The target is rhodanese domain-containing protein CG4456-like isoform X1, from Daktulosphaira vitifoliae: MIRVITSRFDNYIFSFGSFKFLHCYSTPTNKLKKNYYHLQSARLVFPQAMSSRVMPIMDINYSKLLSLINLKTLIIDVREKEEINSSGTLPNSINIPLKEVDTALSLTDEEFEKQYNVPKPNLIETEIIFSCAAGVRSYKAATIAKGKGFTKIYNYKGGWFEWAKLISK

The starting design is a 72-residue minibinder: QKLFSFNFNPGNPDKGIAFMEKIVEHELPDEERAEEIKDIVLRKYDETYVGASNAEKVFKDLFDIIFEAIEQ

Structure prediction before any mutation:
Amino acid sequence: MIRVITSRFDNYIFSFGSFKFLHCYSTPTNKLKKNYYHLQSARLVFPQAMSSRVMPIMDINYSKLLSLINLKTLIIDVREKEEINSSGTLPNSINIPLKEVDTALSLTDEEFEKQYNVPKPNLIETEIIFSCAAGVRSYKAATIAKGKGFTKIYNYKGGWFEWAKLISK
Amino acid sequence: QKLFSFNFNPGNPDKGIAFMEKIVEHELPDEERAEEIKDIVLRKYDETYVGASNAEKVFKDLFDIIFEAIEQ
């Protein structure tokens, strides 16, 4: 049986087995944008090299994540609230949607703790794990944190979809 | 040309993603190719989803990715 639902809340139903696809679209043109910052860029980097250690964002896998959870490392889940309400979230995590990360990490210690019920992470001492659905939003959030001077940053590359799959085995 | 329908539940986008993964597994019998397409789909979802307001467009774009892969 084929059902087509076009309302904003009930737009799609899949039937498994004998598929019939209602093709609804012509293919839109995708623009490829390539932003390469390989300039004569020695001048662009000079101020950062003087004042800070360059600390890379470290991608981590499920095994490393488990060890950090055992150490009670703070996890910031940057998915939208509705995603977390639907699926749950990782242990020892707080939710700060990606669009709010820059503002959240700019709050004072008092404001941050009032809003998120945990101490604001320290730039030098606190390890932070960023997580999302599949490692894309969390890497962007980690980049924002790095730009603000946070030095101990992990990106959980597998994200919620990996976590959910592996903890339910 | 193929015809399809999909009932998206904006309160549970995870089920929509699970459905798309199952379609990819069913339609692409080469396991390595299927895993590649699933990774592209999950990352595209993660890259573009900002909430219920854009969920329909996001899932439409994911279907386009899957449809193009099936035809190759």
């Amino acid at each position: 049986m084929i059902r087509v639902i076009t309302s904003r809340f009930d737009n799609y139903i899949f039937s498994f087995g004998s598929f019939k696809f209602l093709h609804c679209y012509s293919t839109p043109t995708n623009k490829l944008k390539k932003n390469y910052y390989h300039l004569q860029s020695a001048r662009l980097v000079f101020p950062q090299a003087m004042s800070s250690r360059v600390m890379p964002i470290m991608d981590i896998n499920y095994s490393k994540l488990l060890s950090l959870i055992n150490l009670k490392t703070l996890i910031i889940d940057v998915r939208e609230k509705e995603e977390i309400n639907s699926s749950g979230t990782l242990p020892n995590s707080i939710n700060i949607p990606l669009k709010e990360v820059d503002t959240a990490l700019s709050l004072t210690d008092e404001e941050f703790e009032k809003q998120y019920n945990v101490p604001k992470p320290n730039l030098i001492e606190t390890e932070i794990i960023f997580s999302c659905a599949a490692g894309v939003r969390s890497y962007k959030a980690a980049t924002i944190a790095k730009g603000k001077g946070f030095t101990k940053i992990y990106n959980y590359k597998g994200g919620w979809f990996e976590w959910a799959k592996l903890i339910s085995k | 040309q193929k015809l399809f329908s999909f009932n998206f539940n904006p309160g549970n986008p995870d089920k929509g993603i699970a459905f798309m993964e199952k379609i990819v597994e069913h339609e692409l019998p080469d396991e390595e190719r299927a895993e590649e397409i699933k990774d592209i789909v999950l990352r595209k979802y993660d890259e573009t989803y900002v909430g219920a307001s854009n969920a329909e467009k996001v899932f439409k774009d994911l279907f386009d990715i899957i449809f193009e892969a099936i035809e190759q």

The site has two main parts. Near the target's N-terminus, a strand made of Y12, I13 and F14 offers hydrophobic side chains and a backbone edge. The binder's F6 pairs with that edge, while its F19, I23 and F63 gather around target F14.

The other part comprises target E82, E83 and S86, the stretch from A133 to R137, and F161. Here binder D46 accepts hydrogen bonds from the backbone of A134, G135 and V136 and forms a salt bridge with R137. Binder Y45 and Y49 hydrogen-bond to the glutamates, and binder I17 and L42 rest against F161.

All structures and binding outcomes here are computed predictions, with no affinity measurements behind them. Each trial modifies the incumbent, meaning the best design so far.

## Trial 1: G11S/Y45S

With G11S/Y45S, the design is predicted to bind far more weakly and is set aside. Binder Y45, on helix 2, hydrogen-bonds to target E83 and lays its ring against A133 and F161, whereas loop residue G11 only grazes target E82 and S86. The variant cannot be placed reliably on the target. Serine is probably too short to do the tyrosine's work, though losing a flexible glycine could also matter.

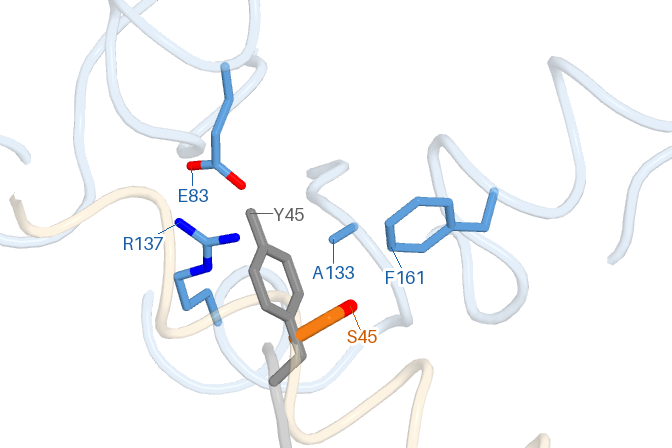
Y45S with the variant overlaid on the earlier pose, showing the old side chain in gray, the new in orange, and target E83, A133, R137 and F161 in blue. Each close-up shows one of several predicted models, with close polar atoms joined by dashes; the text follows the consensus of the predictions, so the two can differ.

## Trial 2: E56Q

E56Q leaves predicted binding about the same. The helix 3 glutamate has no stable partner, while the neutral glutamine lies against target F19. In the shifted pose, binder I70 meets target Y25, but binder E27 approaches the like-charged target D10. These effects may cancel, and the starting design stays.

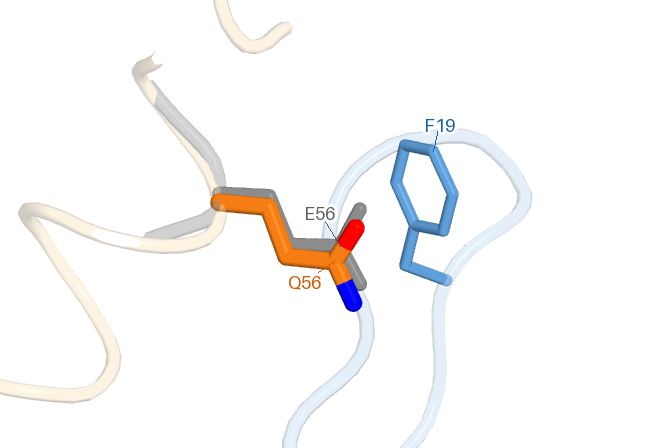
E56Q beside target F19, with the old binder overlaid on the new pose.

## Trial 3: L3Q/P13A

L3Q/P13A also makes little difference to predicted binding and is not kept. Binder L3, on the strand, loses its faint touch on target L22, and position 13, on helix 1, no longer brushes target E83. Binder D14 picks up target S86 and S87, but other contacts go, including binder F19 against target F14. It looks like an even trade.

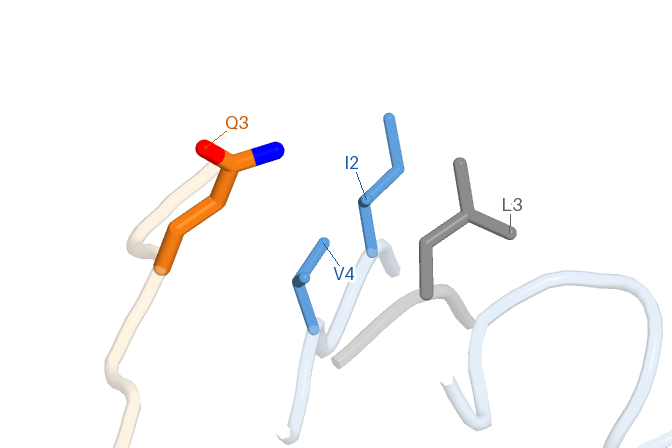
L3Q with target I2 and V4, the old binder overlaid on the new pose.

## Trial 4: L3V/K60M

The L3V/K60M variant is expected to bind about as tightly as the incumbent, which stays. The smaller valine grazes target N11 instead of L22. On helix 3, neither lysine nor methionine at position 60 holds a contact, so little interface chemistry changes.

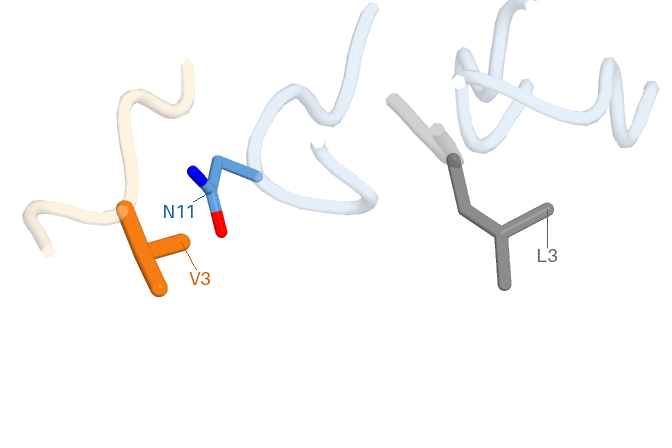
L3V near target N11, with the old binder overlaid on the new pose.

## Trial 5: A18L

A18L is predicted to bind more tightly and becomes the incumbent. The alanine on helix 1 has no lasting contact, but leucine reaches target F161. As the pose adjusts, binder D14 also settles against F161 and S87 and hydrogen-bonds to S86. The gain plausibly comes from covering the aromatic ring more fully with a larger hydrophobic side chain.

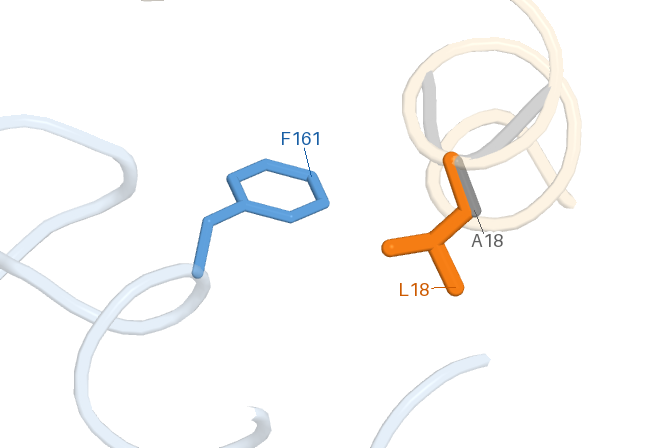
A18L and target F161, with the old binder overlaid on the new pose.

## Trial 6: I17L/L42I

I17L/L42I is predicted to bind more weakly, so it is dropped. These binder positions, on helices 1 and 2, touch target F161 both before and after. The losses appear on the binder's strand, where L3 and F4 let go of target N11, and F4 also leaves Y12. Moving the side-chain branch points may tilt the whole binder, but neither substitution is tested alone.

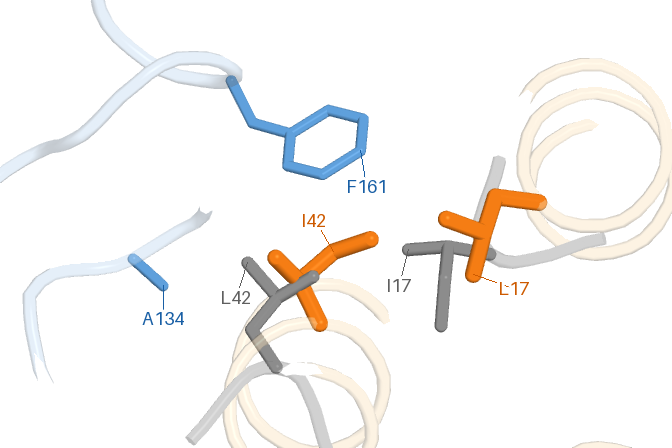
L42I and I17L with target A134 and F161.

## Trial 7: Q1M

Q1M gives a design predicted to bind far more weakly, and glutamine stays. In the incumbent, this terminal residue lies against target N11 and hydrogen-bonds to it. With methionine, no dependable binding arrangement emerges. Methionine lacks the amide for that bond, although so small a loss hardly explains so large an effect.

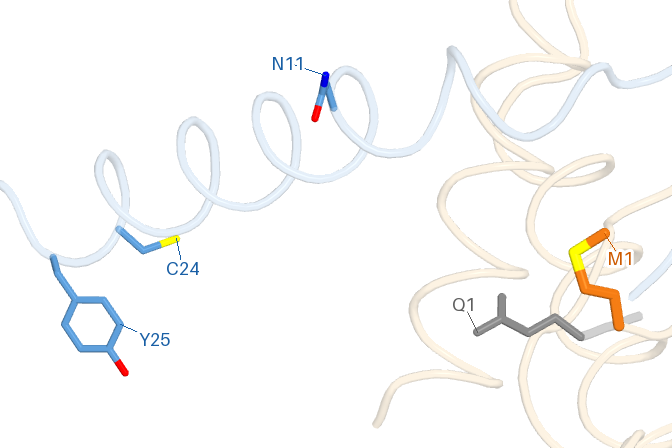
Q1M with target N11, C24 and Y25.

## Trial 8: A52P/F67L

With A52P/F67L, the design is predicted to bind more tightly, and both substitutions join A18L. In the binder's loop, proline rests against target E82, replacing alanine's backbone hydrogen bond. On helix 3, leucine gives up the phenylalanine's contacts with target F14 and H23. Binder Y49 also loses its bond to E82, and the strand releases target N11.

These losses do not explain an improvement. Proline might stiffen the loop usefully, but its effect cannot be separated from that of F67L.

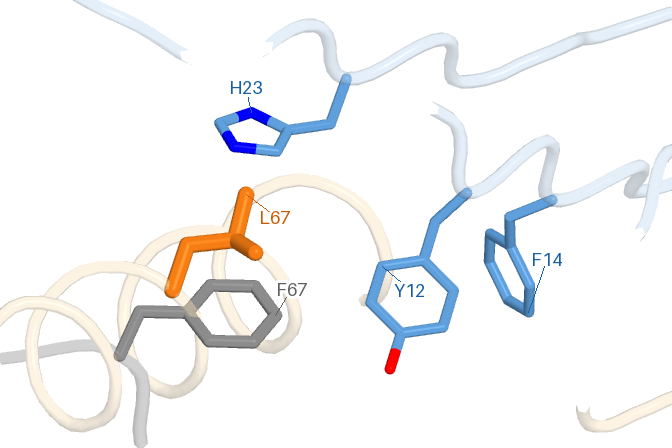
F67L with target Y12, F14 and H23.

## Trial 9: P52N

Predicted binding holds steady with P52N, so proline remains. Asparagine sits against target E82 as proline does, and binder P13 gains contact with target E83. That a more flexible, polar residue does as well suggests proline's rigidity is not essential here.

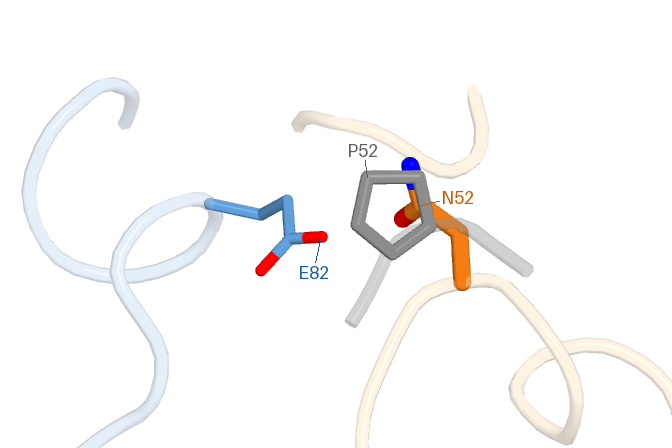
P52N beside target E82.

## Trial 10: S5T

S5T has no appreciable effect on predicted binding and is not adopted. The loop serine skims target R3, while threonine skims I13 in a shifted pose. The added methyl group apparently finds little surface to cover.

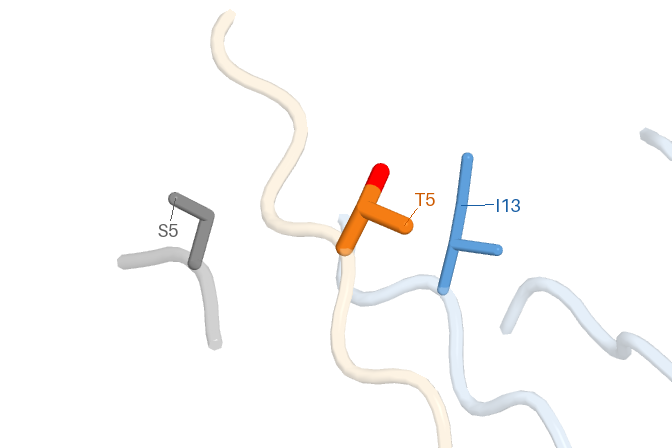
S5T near target I13, with the old binder overlaid on the new pose.

## Trial 11: L67N/I70L

L67N/I70L comes out level in predicted binding, leaving the incumbent in place. Neither helix 3 position engages the target consistently, before or after. This probably explains why position 67 can go from hydrophobic to polar without evident cost.

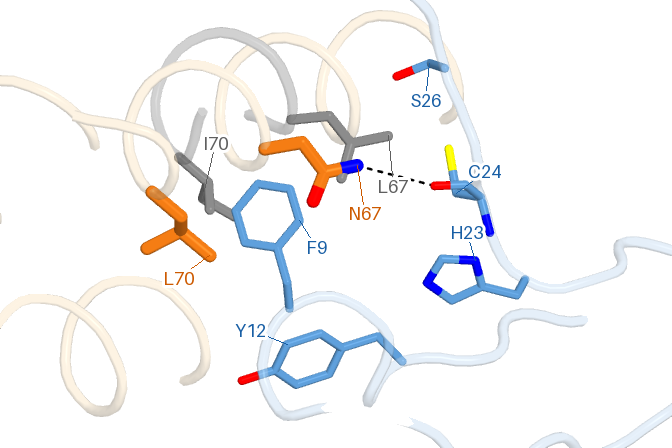
L67N and I70L with target F9, Y12, H23, C24 and S26.

## Trial 12: N7V/G51V

The N7V/G51V design is predicted to bind far more weakly and is discarded. Both are loop positions without stable target contacts in either version, yet the binder moves and its D14 loses the bond to target S86 and the contact with S87. The cause may be indirect: glycine and asparagine can adopt backbone angles that β-branched valine resists, so either substitution could distort a loop.

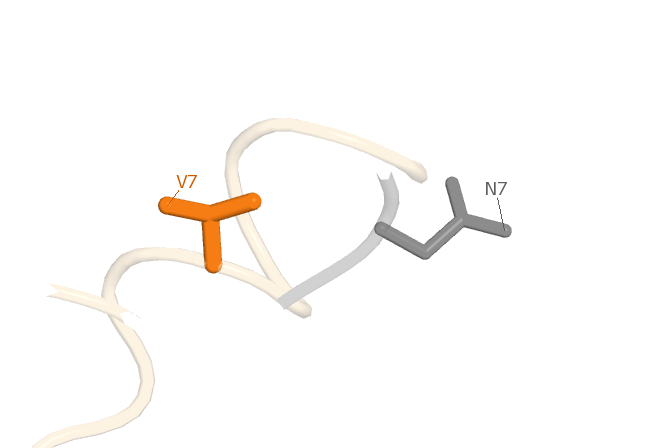
N7V with the old binder overlaid on the new pose and no target residue close enough to draw.

## Trial 13: Q1K

Q1K leaves predicted binding essentially unchanged and is not kept. In this incumbent, binder Q1 no longer holds target N11, and lysine finds no partner either. The contrast with Q1M suggests that a position's sensitivity can depend on the design around it, though the replacements also differ.

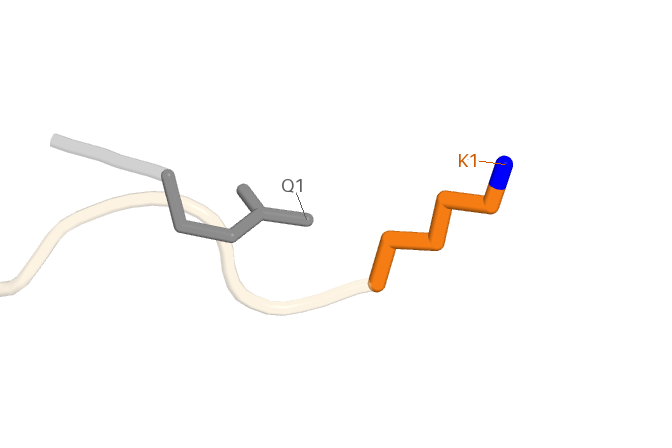
Q1K with the old binder overlaid on the new pose and no target residue within drawing range.

## Trial 14: D14N/E36T

D14N/E36T is predicted to bind much like the incumbent, which stays. Binder D14 hydrogen-bonds to target S86 and touches S86, S87 and F161, whereas asparagine retains only S87. Position 36, on helix 2, stays out of the interface. A new backbone hydrogen bond between binder F8 and target S15 may offset the losses.

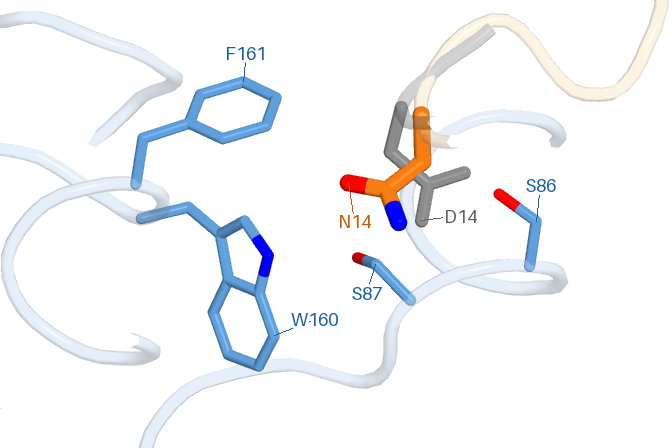
D14N with target S86, S87, W160 and F161.

## Trial 15: L3E/N12K

L3E/N12K is predicted to bind more tightly, and both substitutions are carried forward. On the strand, glutamate lies against target I13, where leucine has no stable contact. In the loop, lysine rests on target S86 in place of asparagine's hydrogen bond, and binder Y49 regains its bond to target E82. Long charged side chains can pack with their carbon stems while their tips stay in water, which may suit both spots. Either substitution could be responsible.

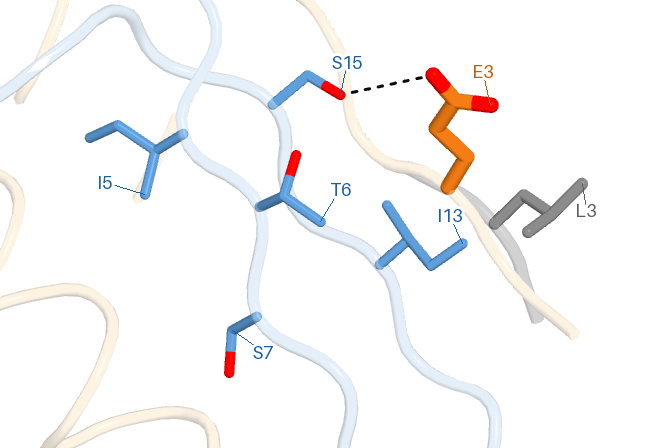
L3E with target I5, T6, S7, I13 and S15.

## Trial 16: F4Y/N7E

F4Y/N7E brings no real change in predicted binding and is left behind. Binder F4 touches target Y12 and pairs with the backbone of I13. Tyrosine instead pairs with target V4 and touches T6, while the previously unengaged position 7 brushes target M1 and I2. Binder E27 and F59 lose their packing against target Y12 and F16, respectively. One backbone pairing seems able to stand in for another.

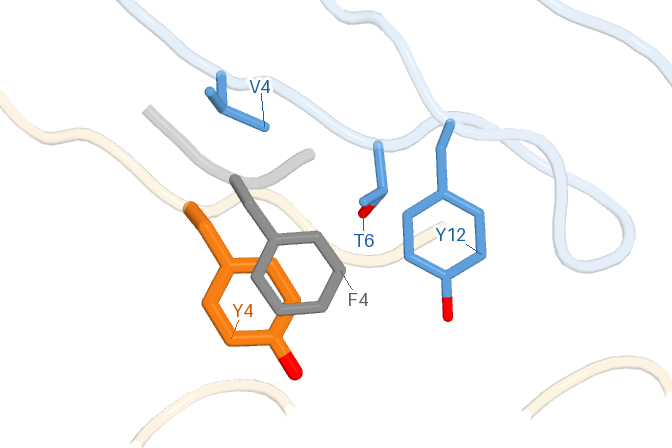
F4Y with target V4, T6 and Y12, the old binder overlaid on the new pose.

## Trial 17: K2V/F4R

With K2V/F4R, predicted binding is again about the same, and the incumbent stands. Valine only grazes target Y12, which the longer lysine lies against. Arginine preserves both phenylalanine's contact with Y12 and its backbone bond to target I13, suggesting that binder position 4 does not need an aromatic ring.

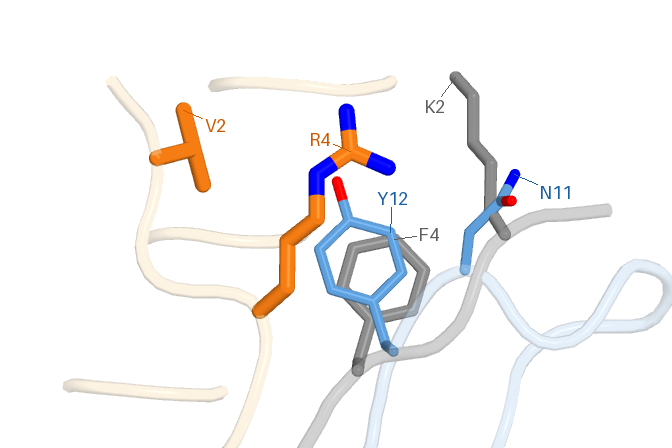
F4R and K2V with target N11 and Y12, the old binder overlaid on the new pose.

## Trial 18: Q1T/D46M

Q1T/D46M is predicted to bind far more weakly and is rejected. The variant has no trustworthy placement on the target. In the incumbent, binder Q1 merely brushes target N11, while D46 holds the backbone of target A134 to V136 and pairs with the charge of R137. Methionine has no carboxylate to do either job. That makes D46M the likelier cause, although the Q1M result cautions against dismissing Q1T.

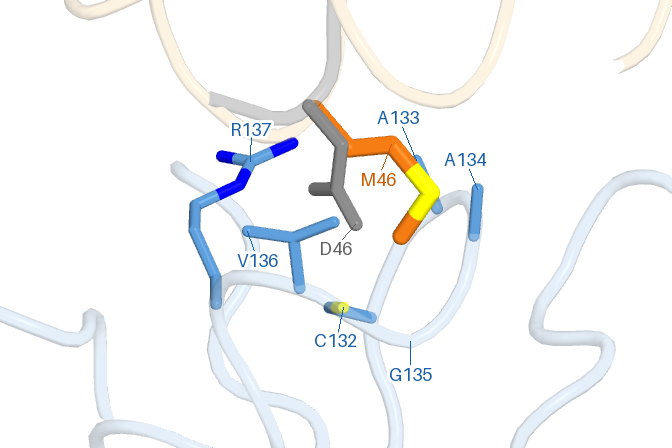
D46M with target C132, A133, A134, G135, V136 and R137, the variant overlaid on the earlier pose.

## The final design

The best design comes from trial 15 and carries L3E/N12K/A18L/A52P/F67L. It is predicted to bind far more tightly than the start, with a confidently modelled interface.

Its sequence is: QKEFSFNFNPGKPDKGILFMEKIVEHELPDEERAEEIKDIVLRKYDETYVGPSNAEKVFKDLFDIILEAIEQ

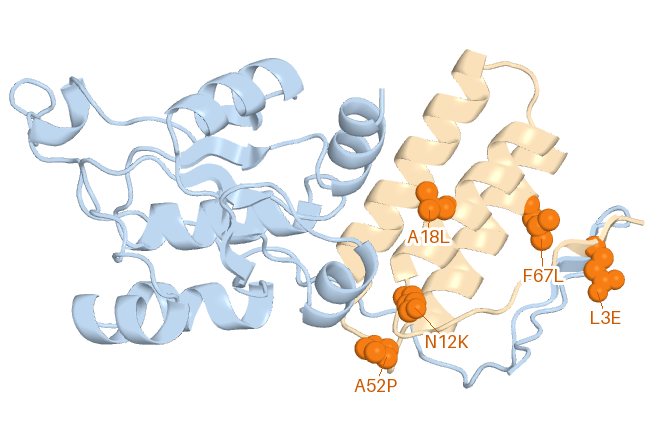
The final complex, with the target in pale blue, the binder in pale orange and the side chains that differ from the start as orange spheres.

## What this target wants

The predictions favor an aspartate at binder position 46, facing the target's A134 to V136 backbone and R137, with tyrosines at 45 and 49 to hydrogen-bond to target E83 and E82. They also favor hydrophobic cover for target F161, with binder I17 and L42 kept as they are. Leucine at 18, which reaches that ring when introduced, is the only substitution to improve predicted binding on its own.

At the target's N-terminal region, the favored design pairs backbones through binder position 4, where the side chain can vary. It surrounds target F14 with binder F6, F19, M20 and F63, and meets target F16 with binder F8 and F59. Binder E27 hydrogen-bonds to target Y12, and E56 forms a salt bridge with target R3. Binder E3 with K12, and P52 with L67, are supported as pairs, with asparagine serving about as well at 52.

The predictions argue against shrinking binder Y45, removing the carboxylate of D46, or putting valines at loop positions 7 and 51, though each warning comes from a paired change. Methionine at position 1 is also disfavored in the design where it is tried.